Mutating a helical minibinder against an Acinetobacter DUF4431 protein

The starting design was a 64-residue minibinder that laid its first helix across the target, a DUF4431 domain-containing protein from Acinetobacter. The structures and binding outcomes described here were all computed, not measured.

Target sequence: MINLKINALFFFIVANTIFLSQTYASDNFTILTGHILNKKSIDEQNKIHPYDVVLLPTARDFYLKEEGEEYKKIKEIQLNYLDVKYKIEYNKPAQITCKGLYSADSMFHYTNLICVVGKINYIKR

Starting design: QLKPFDYEKFMQLMHTYRAMIRRELRKELSEYKGEARERLIDALAAERLAVIAKDYIEKWRASQ

In silico complex, binder last:
Amino acid sequence: MINLKINALFFFIVANTIFLSQTYASDNFTILTGHILNKKSIDEQNKIHPYDVVLLPTARDFYLKEEGEEYKKIKEIQLNYLDVKYKIEYNKPAQITCKGLYSADSMFHYTNLICVVGKINYIKR
Amino acid sequence: QLKPFDYEKFMQLMHTYRAMIRRELRKELSEYKGEARERLIDALAAERLAVIAKDYIEKWRASQ
Repeated sequence: MINLKINALFFFIVANTIFLSQTYASDNFTILTGHILNKKSIDEQNKIHPYDVVLLPTARDFYLKEEGEEYKKIKEIQLNYLDVKYKIEYNKPAQITCKGLYSADSMFHYTNLICVVGKINYIKR
Repeated sequence: QLKPFDYEKFMQLMHTYRAMIRRELRKELSEYKGEARERLIDALAAERLAVIAKDYIEKWRASQ
């Protein structure tokens, strides 16, 4: 009992590690079909912020269960590659598998929904 | 090639990790409600993100 604080610290560190692993491994994938565009956002200081989106052929609605939020008439979803180097081919039909969809919550999110990319397959022919 | 710190990439990456961490914290803190829950999520996410950001910066410095 007296060493509960030490065990709690160790459990907290282990829980954070497991938590991140489960986030990447256990989420259901969302598949988006469209083509990748390179876009630019201009901030109040006239700085240019480049970002990629997938442009959907038809506007779609999305529901984020954990946030309890619905997003309507979405045609563009910003792509975040994390630290993975994907081969990006712009303006080509692609099937993008998102490890997760997230709501925009910062100045570096340029669309209402964000796709954390897990896989990109380009549609040939 | 030069290895300048890519602030734009770093910030986009950190804010994406923040969104992912906040999602998982919502699952863990489902018993809490309202603004108190959001404040707790924000505080815990900031703590976890600081560790990730420090590690990223250290790796960038080591790659010089």

Early in that helix, binder E8, M11, Q12 and H15 gathered around target F108. Midway, binder A19 and M20 met target Y102, while binder R18 and R22 formed salt bridges with target D105. Farther along, binder R23 and K27 faced the target's acidic pair, E66 and E67. The second helix touched target N16 through R48.

Our model estimated that H15W boosted binding over the starting design. The histidine had lain against target S106 and F108, hydrogen bonding to the serine. Tryptophan gave up that bond but kept both neighbors in a shifted pose, suggesting that a broader aromatic face was worth more here. This became the working design.

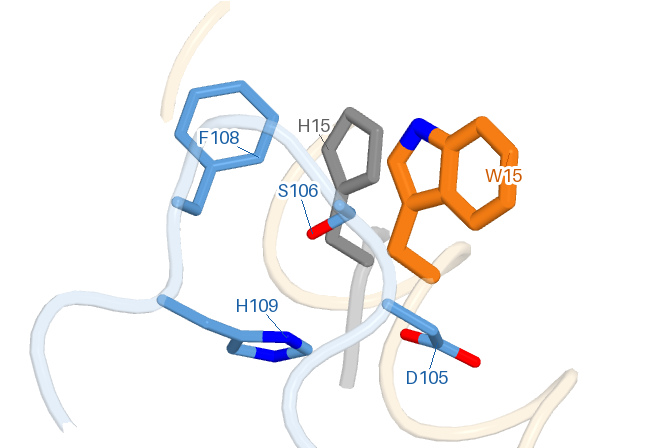
H15W near target S106 and F108, with the old side chain in gray, the new one in orange and target residues in blue. Throughout, dashed lines are the polar contacts of just the one model drawn; the text follows the consensus of the predictions, so the two can differ.

The A19K variant was set against the working design, and its predicted binding was inferior. Lysine retained alanine's contact with target Y102, adding a salt bridge to target D105 and a hydrogen bond to the backbone of target S103. However, the binder moved, and its R23 and R26 lost packing against target E67 and E66, respectively. Making room for the long side chain may have cost more than the new bonds repaid.

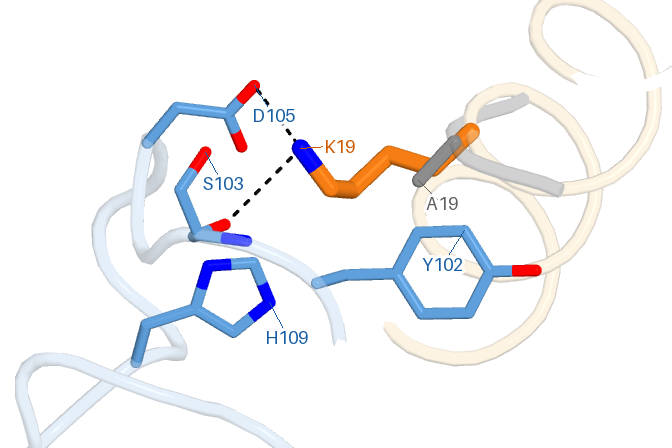
A19K beside target Y102, S103 and D105.

The binder was altered by A19G, and its modelled grip was greatly loosened. No reliable pose emerged. Glycine removed the methyl group that had rested on target Y102, and it also tends to destabilize helices; either effect could have mattered.

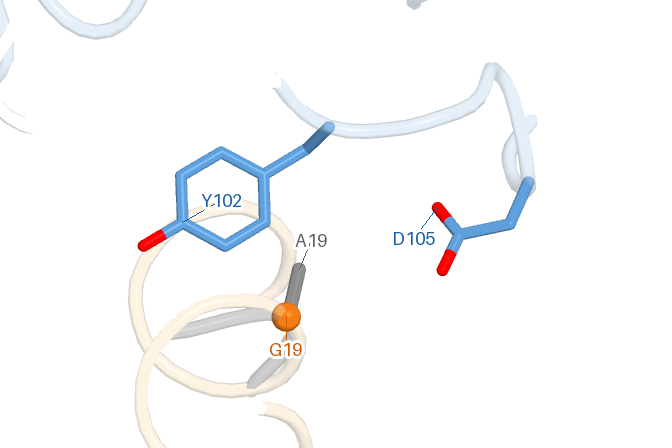
A19G, overlaid on the earlier pose, near target Y102 and D105.

For Q12W with R23Y, the model predicted severely impaired binding. Binder Q12 had touched target F108, while binder R23 had made a salt bridge to target E67 and a hydrogen bond to the backbone of target L101. The variant could not be placed with confidence, and neither aromatic replacement could be blamed individually.

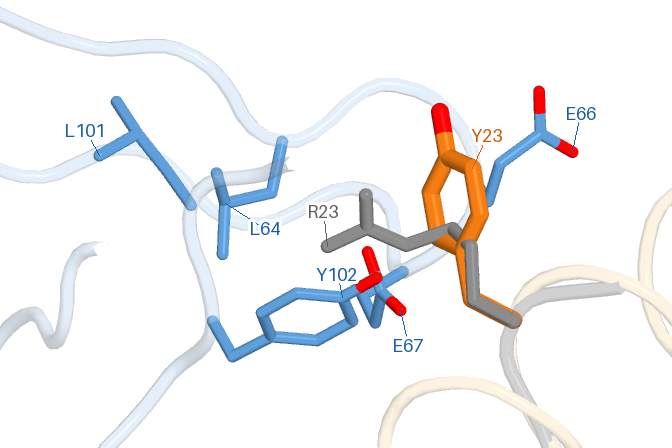
R23Y, overlaid on the earlier pose, near target E66, E67, L101 and Y102.

Predicted binding with R39E worsened. Neither residue at this position in the binder's second helix made lasting contact with the target. The pose shifted with the charge reversal, but the contacts did not explain the loss.

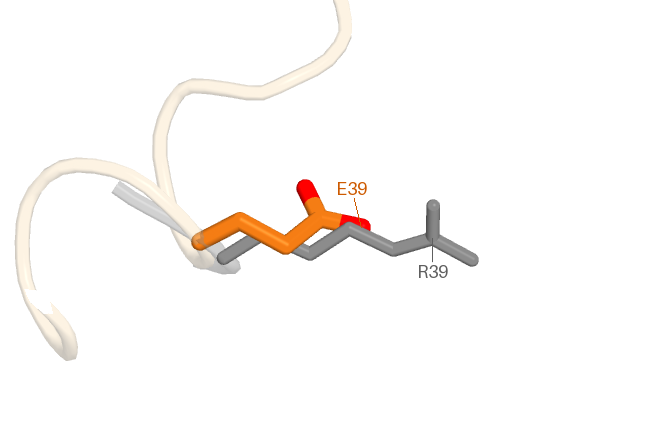
R39E, with no target residue close enough to draw.

Our model estimated that R23K diminished binding. Lysine preserved the contacts with target L101 and Y102, but the salt bridge moved from target E67 to E66. Positive charge alone was apparently insufficient, and arginine's longer reach may have suited the site better.

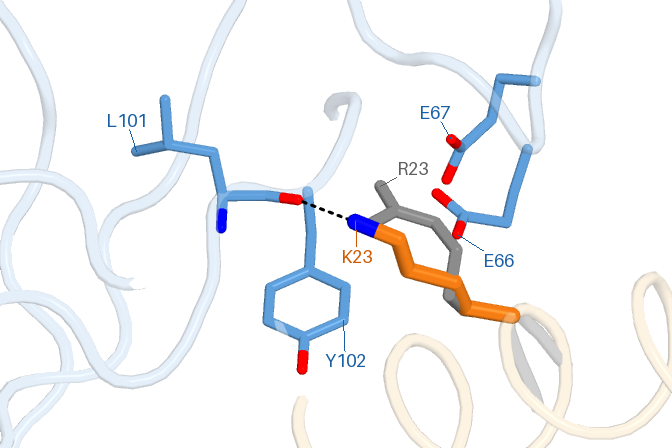
R23K near target E66, E67, L101 and Y102, with the old binder overlaid on the new pose.

Compared with the working design, the R26K variant was predicted to bind less well. Arginine had leaned on target E66, whereas lysine only grazed E66 and E67 in a shifted pose. The lost packing was a plausible cause in this setting.

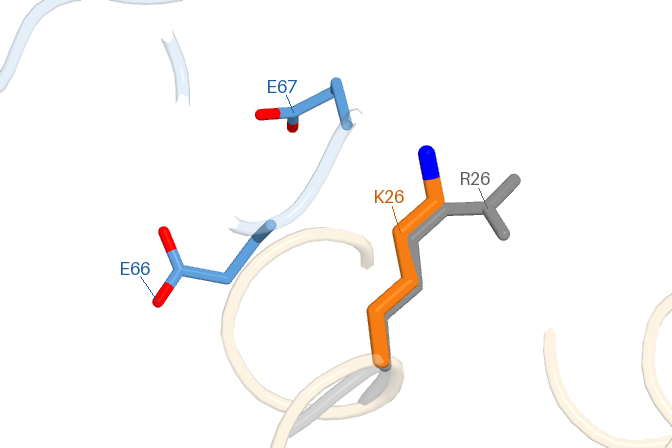
R26K near target E66 and E67, with the old binder overlaid on the new pose.

Altering the binder by K27M loosened its predicted grip. Lysine had rested against target E66, which the neutral methionine scarcely reached, perhaps for want of a complementary charge. The binder resettled, gaining hydrogen bonds to target Y110 and the P50 backbone but losing packing at target L82 and E67.

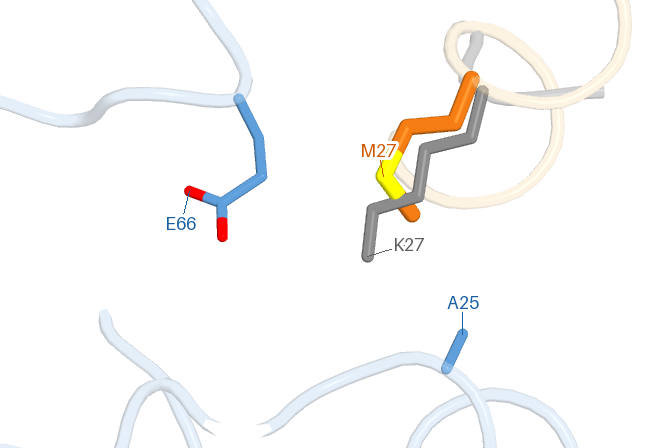
K27M near target A25 and E66, with the old binder overlaid on the new pose.

For W15Y with V51P, the model predicted improved binding. Tyrosine covered target S106 and F108 as tryptophan had, and binder position 51 had no stable target contact before or after. In the new pose, binder E8 traded a salt bridge with target K47 for contacts with target H49 and Y110, and binder Q12 bonded to the target P50 backbone. Proline might have reshaped the second helix, but the two mutations' effects could not be separated. Both entered the working design.

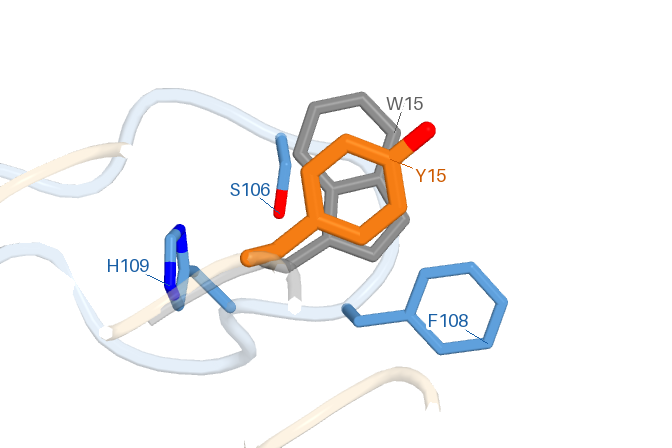
W15Y near target S106, F108 and H109, with the old binder overlaid on the new pose.

Computed binding with R22T worsened. Arginine had formed a salt bridge with target D105, whereas the short, neutral threonine found no steady partner. Losing that charge pair probably accounted for the decline.

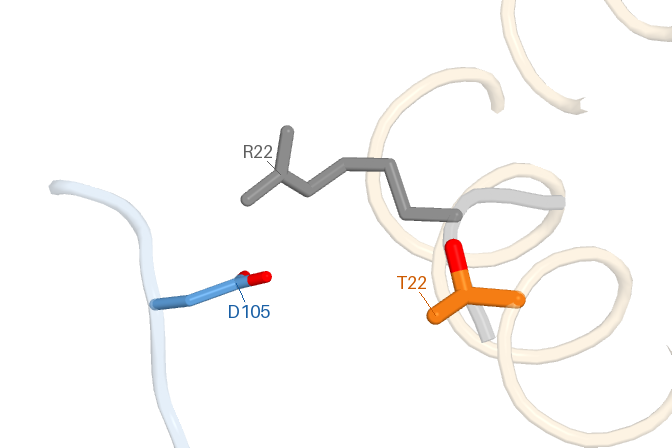
R22T near target D105.

Our model estimated that A19H sharply diminished binding. Histidine still touched target Y102 and added hydrogen bonds to target E67, D105 and the S103 backbone, but binder K27 lost its packing against target E66. Together with the lysine and glycine results, this suggested that the position suited a small, helix-favoring side chain.

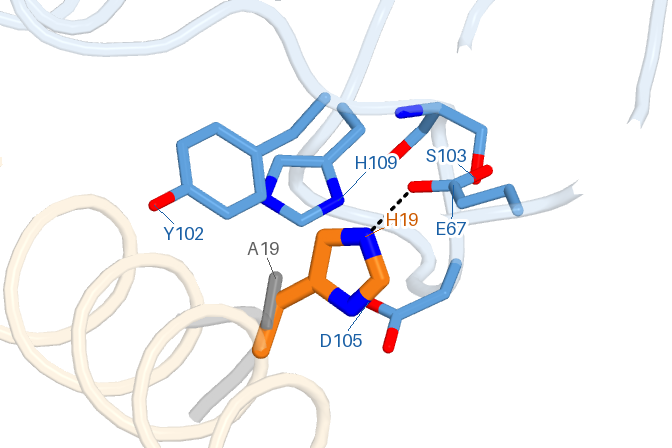
A19H among target E67, Y102, S103 and D105.

The E8V variant was set against the working design, and its predicted binding was superior. Glutamate had hydrogen bonded to target H49 and Y110. Valine instead nestled against target K47 and H49, while binder Q12 took up a bond to Y110. A compact nonpolar group may have fitted this edge well because a neighbor could satisfy the tyrosine. E8V was carried forward.

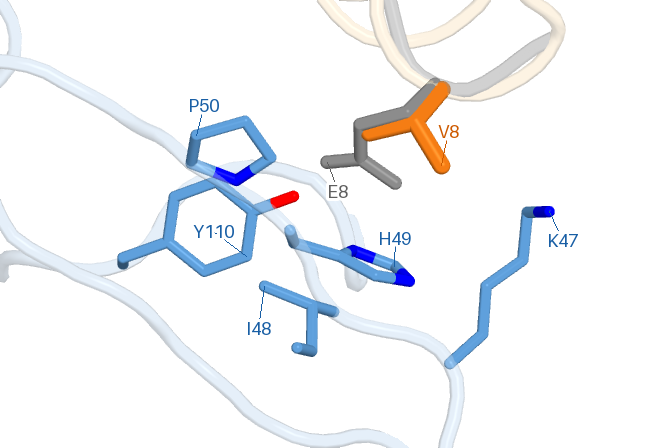
E8V near target K47, H49 and Y110, with the old binder overlaid on the new pose.

The updated binder was altered by R26K, and its modelled grip stayed about as it was. Binder R26 now formed a salt bridge with target E67, which lysine reproduced, possibly explaining why a previously harmful mutation was tolerated. Contacts from binder R22 to target D105 and binder K27 to target E66 lapsed, and the mutation was not kept.

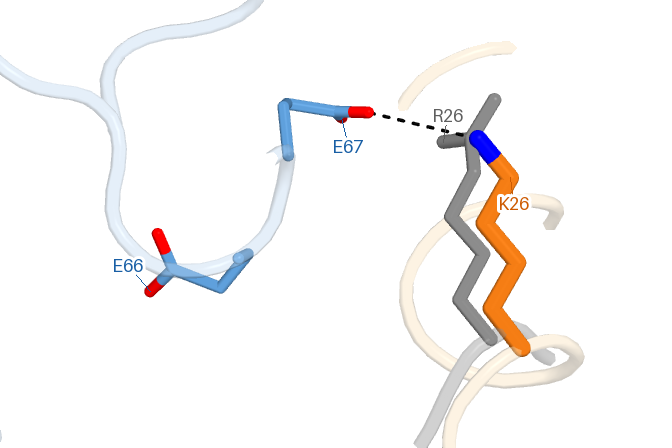
R26K beside target E66 and E67.

For M11Q, the model predicted essentially unaltered binding. Glutamine lay against target F108 just as methionine had, so this contact did not seem to require a nonpolar side chain. The working design retained methionine.

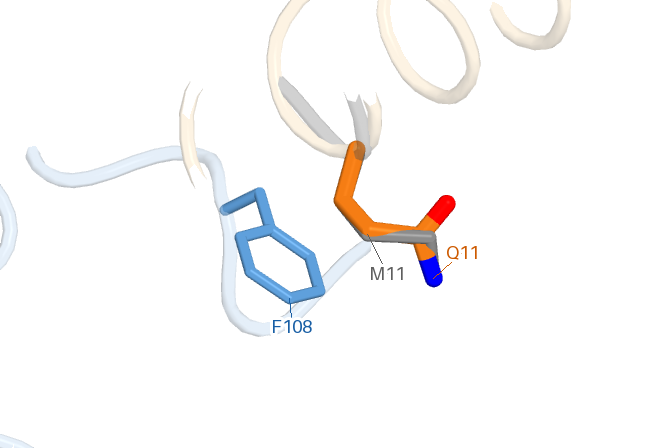
M11Q beside target F108.

Predicted binding with R23L and P51F worsened. Leucine fitted against target E66, E67 and Y102 but could make neither arginine's salt bridge nor its hydrogen bond. Binder P51 had by now come to touch target F12, a contact its replacement lacked. Either loss could have contributed.

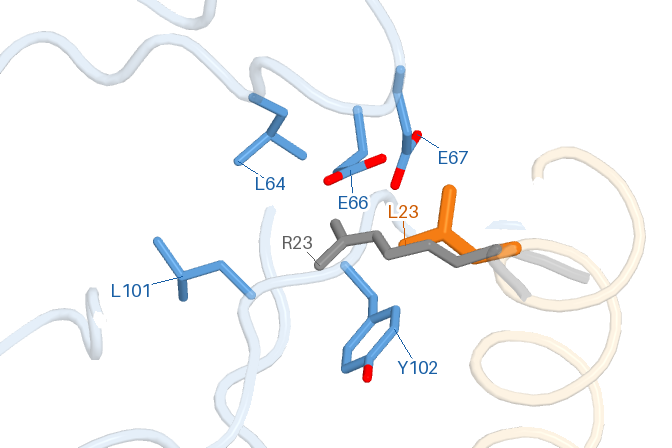
R23L near target E66, E67, L101 and Y102.

Our model estimated that M20Y with K59F greatly diminished binding. Methionine had sat among target Y24, L82, Y102 and V116, whereas tyrosine reached only Y102 in a displaced pose. Binder position 59 had no persistent target contact in either form. A poor fit of the rigid ring in this hydrophobic pocket seemed likely, although an effect of K59F could not be excluded.

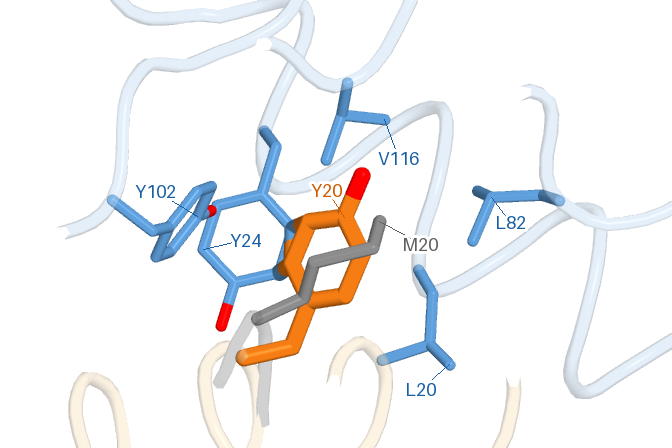
M20Y with target Y24, L82, Y102 and V116.

Set against the working design, the variant carrying V8W and R26H had inferior predicted binding. Tryptophan left target K47 and engaged target F108 and Y110, while binder Q12 lost its hydrogen bonds to target P50, N80 and Y110. Histidine touched target E66 and E67 without arginine's salt bridge. New bonds to target H109 and the F108 backbone apparently failed to offset these combined losses.

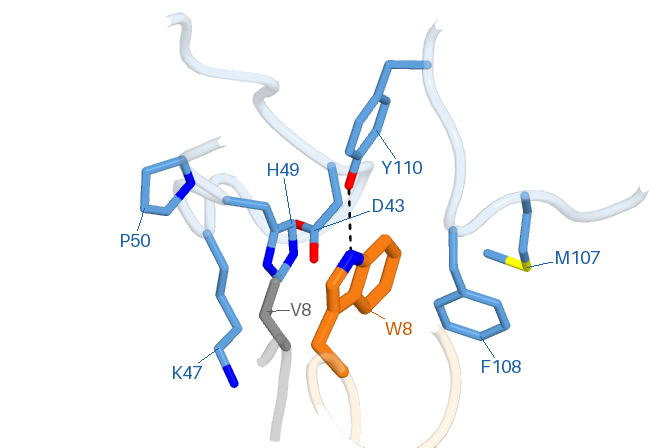
V8W near target K47, H49, F108 and Y110.

The binder was altered by Q12R, and its predicted grip was greatly loosened. Arginine kept the contacts with target P50 and F108, but the hydrogen bonds to target N80 and Y110 disappeared as the pose shifted, and binder V8 slipped off target K47. The longer, charged side chain probably could not fit where glutamine had.

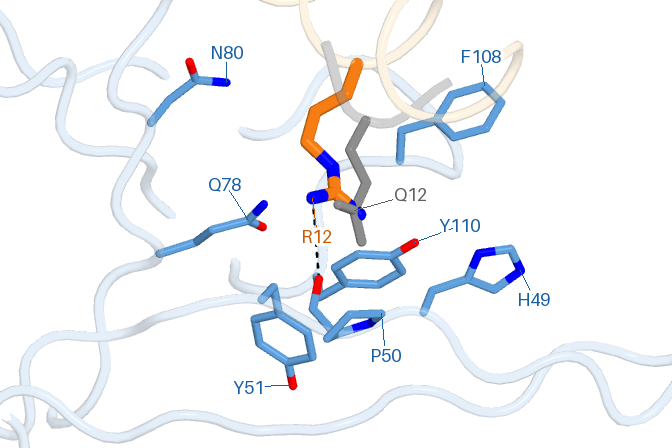
Q12R among target P50, N80, F108 and Y110.

The best design overall therefore carried E8V, H15Y and V51P. It was predicted to bind far better than the starting design, with a confidently modelled interface.

Final design: QLKPFDYVKFMQLMYTYRAMIRRELRKELSEYKGEARERLIDALAAERLAPIAKDYIEKWRASQ

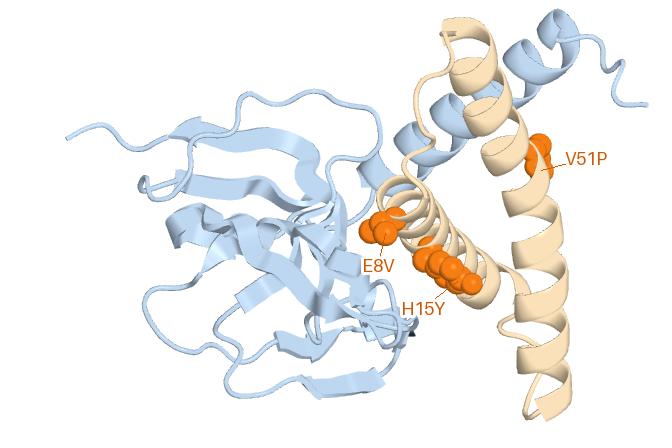
The final complex, with the target in pale blue, the binder in pale orange and the side chains changed by E8V, H15Y and V51P as orange spheres.

The predictions favored an interface carried by the binder's first helix. At its center, they preferred a small alanine at binder position 19 against target Y102 and a flexible, hydrophobic methionine at 20 in the adjacent pocket. Toward target H49, F108 and Y110, they favored a compact valine at binder position 8, a hydrogen-bonding glutamine at 12 and a large aromatic ring at 15, while 11 accepted methionine or glutamine. Facing the acidic target residues D105, E66 and E67, they favored positive charge on the binder: arginine at 22 and 23, arginine or sometimes lysine at 26, and lysine at 27. Proline at binder position 51 accompanied a gain but was never tested alone. The changes to avoid were glycine or bulk at 19, arginine at 12, removal of those positive charges, charge reversal at 39 and, on the weaker evidence of paired mutations, large rings at 8, 12, 20 or 23.